Reshaping a minibinder against a cupin protein

The surface this binder covers on its target, a cupin type-2 domain-containing protein, is a run of strands bearing hydrophobic side chains, bordered by polar loops and a charged helix. The binder has 83 residues, with two helices and a short strand. All structures and outcomes here are computed rather than measured, so read every effect on binding as a prediction.

Target sequence: MTDPREELTSSDKKREELIGKVLATNDLLQYQDGTVASRMIVFKKAGTITLFAFDAGEGLSEHSAPYDAILTVTDGEADVTIEGKPFTVRAGEMIILPANKPHGVQAKKRFKMTLTMIRE

Starting binder: SEQEKQEKKLIKLMKKLSKLAKKDIKKIEKKRGKKISKKDAYFLFDGIDPEKLEGVISVNPKYYKEMSKKVKKLYKEVLKMMV

Folding the sequences together gives this model.
């Protein structure tokens, strides 16, 4: 029986393909019709950086995470809810989702974002 | 640790997602009378192995709409682990 973490760590080679290159963030992940696409470009003990592309009408319903999360919009705009309060986050802007508080994300129109977590 | 618990939970959800999605793919193959390659059937971008969690968890758009509600719901639960 394999250790779950060993199942997660078998390919540092794909991460290395991104190291030392200028990355056009919006080119790293394409919208997919009728769904949400994601790409975790950094997955380390200390933290994660994940890209998301939301098609129009898609979203992630209310939930919480045990870490503060930095949500940065890179294309379009996101409707973000934190503890029931609505925010609009536009390309070039960010919002910090507080740890252990409910939040959600909705795409009226398609948008892309990065999601950064610092874990300790 | 909390990190280890979160990682174990994510792996468990990803394994369950893969298992259920494979069942839906078999139903699609029967309906279409044609085999679907593993590359076309995975819920992962760029052929990224779910063991690695590097990169992308996505649904092939060609097949996402044909997936069961259970698979679509579980996919959203996996994404919520990342937000």
């Amino acid at each position: 029986m394999t250790d779950p973490r060993e199942e997660l760590t078998s390919s540092d080679k794909k991460r290395e393909e991104l190291i030392g290159k200028v990355l056009a963030t919006n080119d790293l992940l394409q919208y997919q019709d009728g769904t949400v696409a994601s790409r975790m470009i950094v997955f380390k003990k200390a933290g994660t950086i994940t890209l998301f592309a939301f098609d129009a009408g898609e979203g992630l319903s209310e939930h919480s995470a045990p870490y503060d999360a930095i949500l940065t919009v890179t294309d379009g705009e996101a409707d973000v809810t934190i503890e029931g309060k609505p925010f609009t986050v536009r390309a070039g802007e960010m919002i910090i989702l507080p740890a252990n508080k409910p939040h959600g994300v909705q795409a009226k129109k398609r948008f892309k974002m990065t999601l950064t977590m610092i874990r300790e | 640790s909390e990190q280890e618990k979160q990682e174990k939970k994510l792996i468990k959800l990803m394994k369950k997602l893969s298992k259920l999605a494979k069942k839906d793919i078999k139903k699609i193959e029967k309906k279409r009378g044609k085999k679907i390659s593993k590359k076309d059937a995975y819920f992962l971008f760029d052929g990224i192995d779910p063991e690695k969690l590097e990169g992308v968890i996505s649904v092939n758009p060609k097949y996402y709409k044909e997936m069961s509600k259970k698979v679509k719901k579980l996919y959203k639960e996996v994404l919520k682990m990342m937000v």

Each candidate makes one or more replacements in the template, the best design so far, and is compared with it.

What does Y63P do in a binder loop? It is predicted to stabilize the complex and becomes the template. Neither tyrosine nor proline holds a steady contact with the target, but the pose shifts, and binder Q3 trades a hydrogen bond to the target backbone at K45 for bonds at P66 and E120. Proline may act indirectly by restricting the loop's shape.

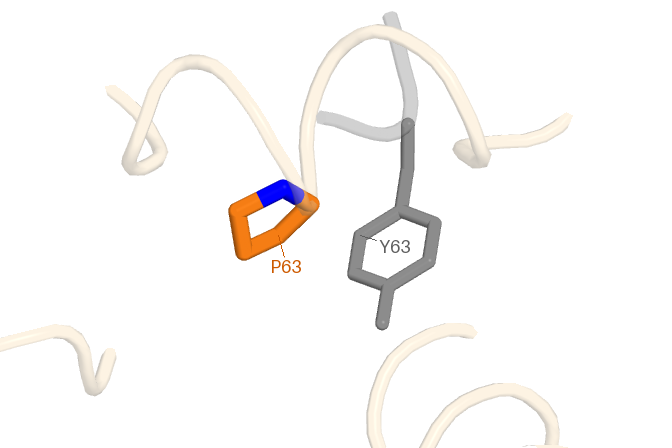
Y63P, with the old side chain gray and the new one orange; target residues, blue in close-ups, are too distant to appear. The close-ups each come from a single predicted structure, whose polar contacts are dashed; only those that persist from model to model count as bonds in the text.

How does K27E+N60E fare? Predicted binding is weaker, and the template stays. Binder position 27, in the first helix, has no lasting target contact in either form, while loop position 60 goes from grazing target Q32 to resting against target L29. These contacts do not explain the loss, and neither replacement can be blamed alone.

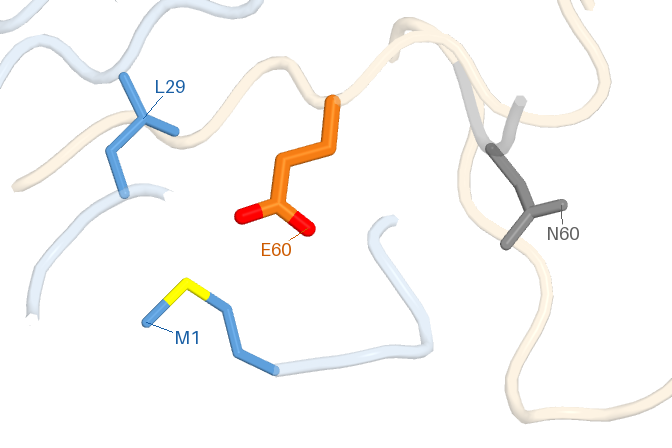
N60E near target M1 and L29, with the old binder laid onto the new pose.

Does L53K matter? Predicted binding is about the same, so it is not kept. The binder's loop leucine only brushes target F43 and K44, and lysine is similarly loose beside target K44 and K45.

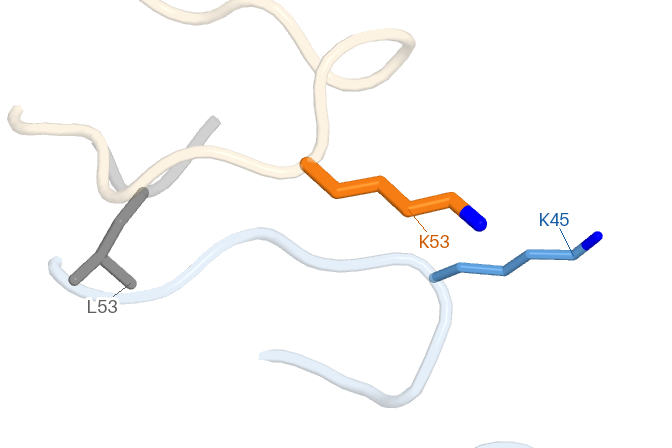
L53K beside target K45, with the old binder overlaid on the new pose.

What follows from Y75R in the binder's second helix? It is predicted to destabilize the complex and is dropped. Tyrosine hydrogen-bonds to target S38 and the backbone of target V36. Arginine keeps the V36 bond but exchanges S38 for target T35, the pose shifts, and binder M82 leaves target M40. A flexible, charged chain may be a poor substitute for a rigid ring against this strand.

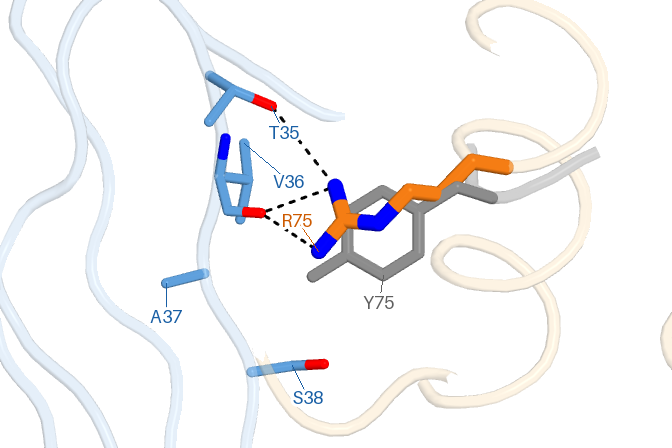
Y75R with target T35, V36, A37 and S38.

And L53E? Predicted binding is essentially unchanged, and leucine stays. Glutamate only skims target F43. Since either charge is tolerated, this binder side chain probably contributes little to the interface.

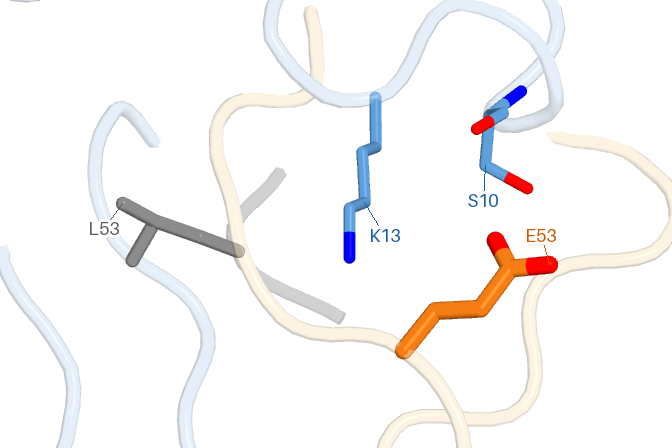
L53E near target S10 and K13, with the old binder superposed on the new pose.

What happens with L79D in the binder's second helix? Predicted binding is far weaker, and the candidate is discarded. Leucine nestles against target V36, F52 and L60, whereas aspartate hardly reaches L60. The pose moves, and the binder's first helix loses contacts too. The likely cost is putting a short, charged group that prefers water onto a hydrophobic patch.

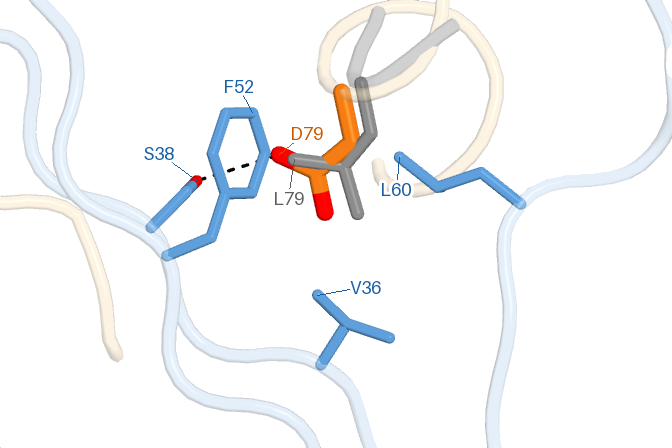
L79D with target V36, S38, F52 and L60.

How does E7N+N60E compare? The pair is predicted to stabilize the complex, and both join the template. In the binder's first helix, E7 forms a salt bridge with target R119; N7 hydrogen-bonds to that arginine and also lies against target F43. Binder position 60 loses its faint touch on target Q32. In the shifted pose, binder L10 meets target M40. The contacts point toward position 7, though neither replacement is tested alone.

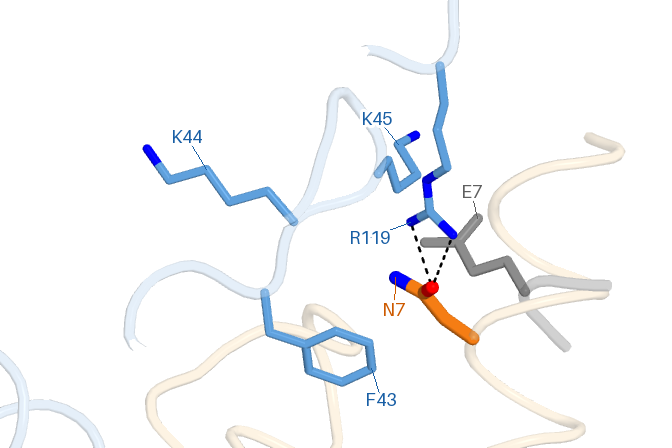
E7N with target F43, K44, K45 and R119.

What comes of I57A+V83I? Predicted binding holds roughly level, and the template is retained. On the binder's strand, alanine keeps the backbone hydrogen bond with target M40 but gives up isoleucine's packing against target M40 and F43. At the binder's tip, I83 stays on target F52, L60 and L115, leaves H63 and reaches F54 and M113. The two effects could both be small, or could cancel.

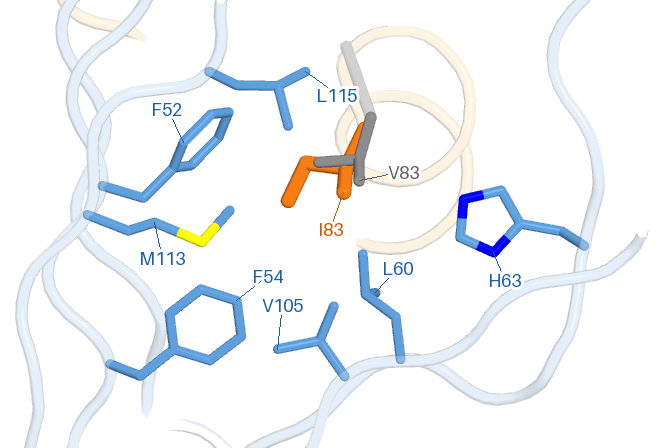
V83I among target F52, F54, L60, H63, M113 and L115.

Does F45D in a binder loop change anything? Predicted stability is much the same, so it is set aside. Phenylalanine grazes target E7 and L8, while aspartate forms a salt bridge with target K14. Binder D46 loses its own bridge to that lysine, suggesting that one acid simply substitutes for another.

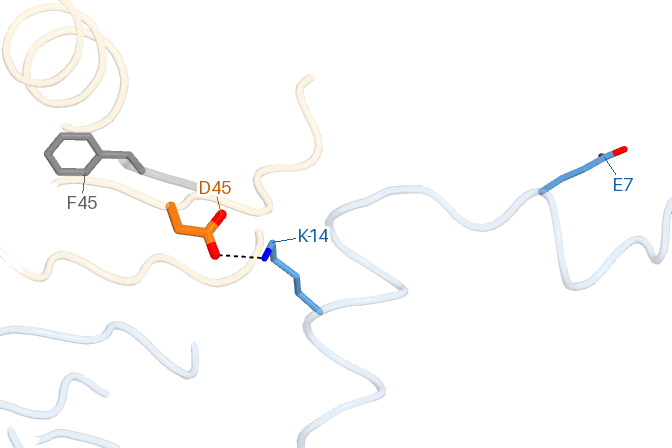
F45D with target E7 and K14.

What about Y75N? It is predicted to destabilize the complex greatly, and tyrosine remains. In this template, tyrosine presses on target V36 and hydrogen-bonds to its backbone. Asparagine makes no steady contact, the pose shifts, and contacts with target M40 and K14 are lost. Considered alongside arginine, this suggests that the position needs both reach and an aromatic ring.

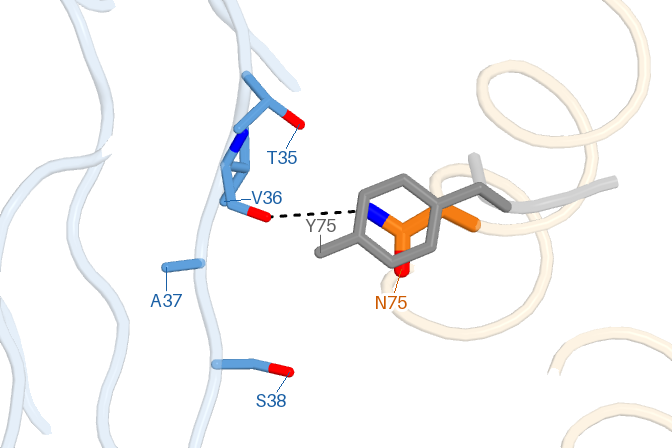
Y75N with target T35, V36, A37 and S38.

Where does Q3N+F45L lead? Predicted binding barely moves, and neither is adopted. Like glutamine, binder N3 lies against target K45 and R119, but it hydrogen-bonds to target Y67 and the K45 backbone instead of the R119 backbone. Binder L45, like phenylalanine, only brushes target L8. This polar rim seems to accept several bonding arrangements.

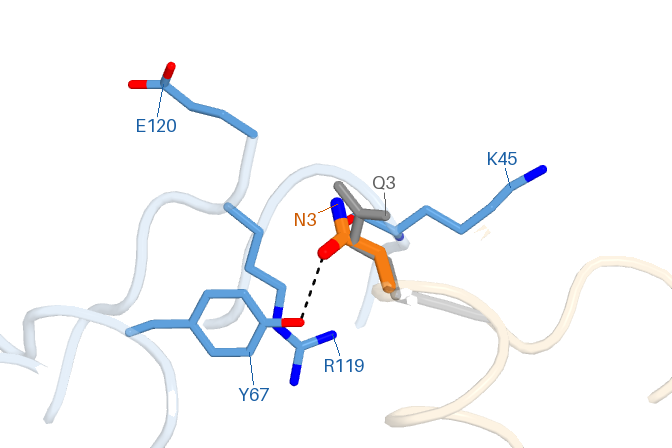
Q3N with target K45, Y67, R119 and E120.

What is the effect of K22Q in the binder's first helix? It is predicted to be about neutral and is left out. Lysine scarcely reaches target D3, and glutamine has no steady partner, so there is apparently little to lose.

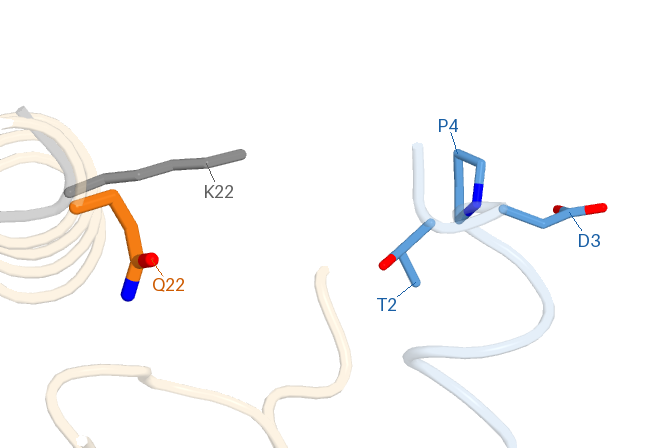
K22Q near target T2, D3 and P4.

How does the complex respond to N7M? Predicted binding is weaker, so asparagine stays. Methionine rests against target F43 and R119 but loses the hydrogen bond to the arginine, and binder L10 parts from target M40. With glutamate also in view, a small, neutral hydrogen-bonding group seems to suit this spot.

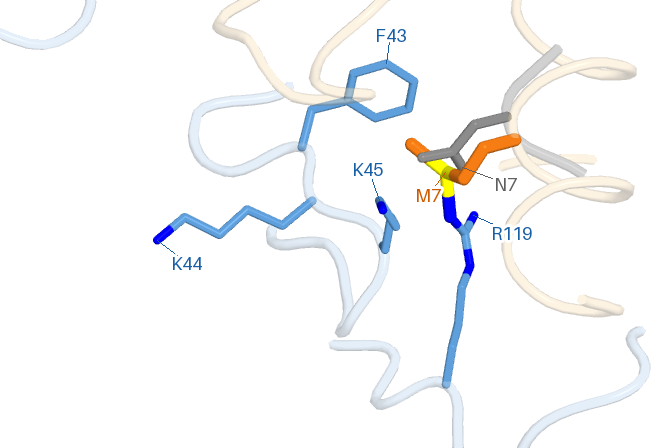
N7M with target F43, K44, K45 and R119.

What does I25L+G47Y bring? There is no clear change in predicted binding, and the template stands. Binder position 25 has no steady target contact either way. In a binder loop, G47 hydrogen-bonds through its backbone to target E7 and S11, whereas tyrosine leans on target S11, D12 and R15. The added packing may just offset the lost bonds.

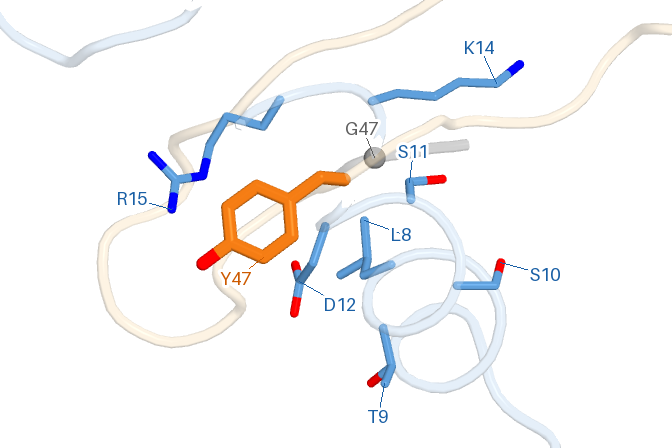
G47Y with nearby target residues including S11, D12 and R15.

How does I57E turn out? It is predicted to destabilize the complex and is not carried forward. Glutamate loses both the packing against target M40 and F43 and the backbone bond with M40, and the pose changes. Alanine keeps that bond in its earlier pairing, so the trouble is probably charge beside hydrophobic residues more than lost packing.

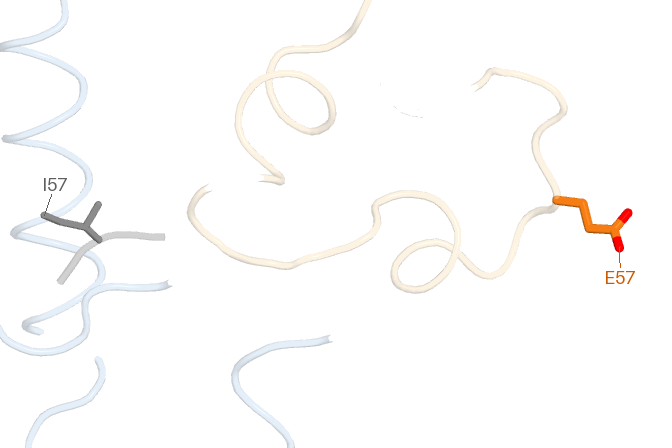
I57E, with the old binder laid onto the new pose and no target residue near enough to draw.

What results from I57A+P61M? Predicted binding is stronger, and this candidate becomes the template. Binder A57 again sheds side-chain packing while keeping its backbone bond with target M40. In the adjoining binder loop, P61 sits on target T35 and A37, but methionine only grazes target Q32. Elsewhere, binder I48 gains target F43, and the backbone of binder V59 gains a bond to target S38. Removing proline may let the strand settle, but neither replacement is isolated.

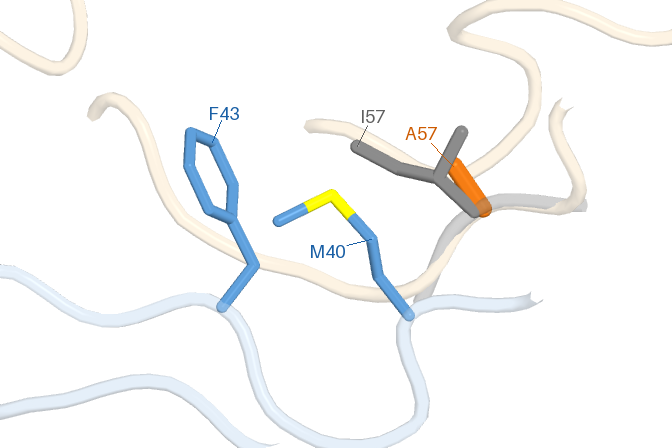
I57A with target M40 and F43.

How does E54A+Y64R perform? The pair is predicted to destabilize the complex and is not kept. Both binder loop positions lose their footing: E54 lies against target K44 and Y64 against target T35, while alanine and arginine merely brush target F43 and Q32, respectively. The pose shifts, and binder E4 loses its salt bridge with target K45. Either replacement, or both, could be responsible.

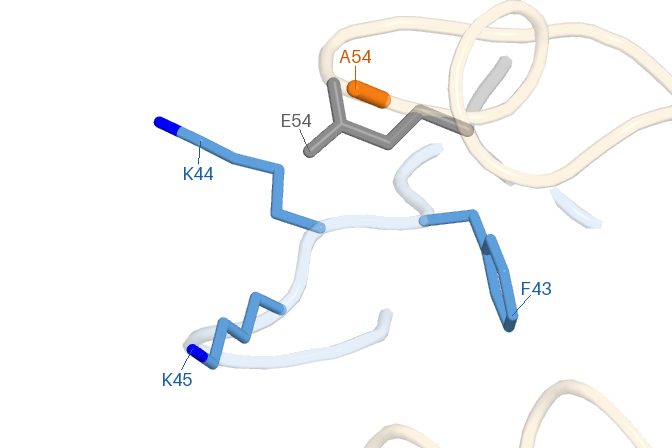
E54A with target F43, K44 and K45.

The best design overall carries E7N+I57A+N60E+P61M+Y63P, and its predicted binding is far stronger than the starting binder's, with a confidently modeled interface.

Final binder: SEQEKQNKKLIKLMKKLSKLAKKDIKKIEKKRGKKISKKDAYFLFDGIDPEKLEGVASVEMKPYKEMSKKVKKLYKEVLKMMV

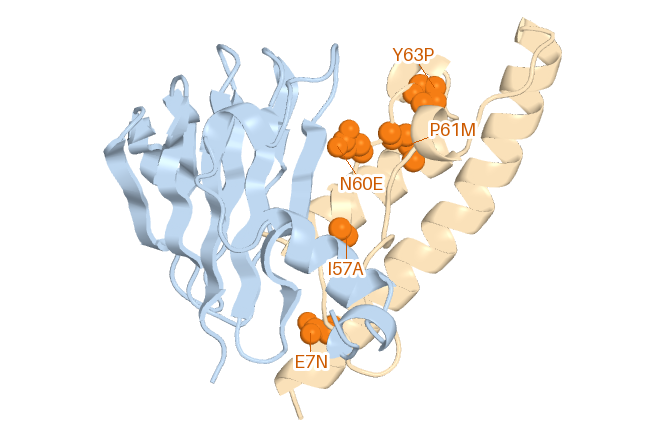
The final complex, with the target pale blue, the binder pale orange and side chains that differ from the start as orange spheres.

For this target, the predictions favor hydrophobic side chains at binder positions 79, 82 and 83, covering the patch around target V36, M40, F52, L60 and L115, with tyrosine at binder position 75 reaching the V36 backbone. They favor a binder strand whose positions 57 and 59 pair with the backbone of target M40 and S38, with a nonpolar residue at 57 that can be as small as alanine. In the binder's first helix, they favor asparagine at 7 for target R119, with L10 and I11 against target F43.

The predictions argue against acids at binder positions 57 and 79, arginine or asparagine at 75, methionine at 7, and the pair E54A+Y64R. Peripheral positions such as 22, 45 and 53 appear tolerant, while the preference for proline at 63 suggests that loop shape matters even without direct contact.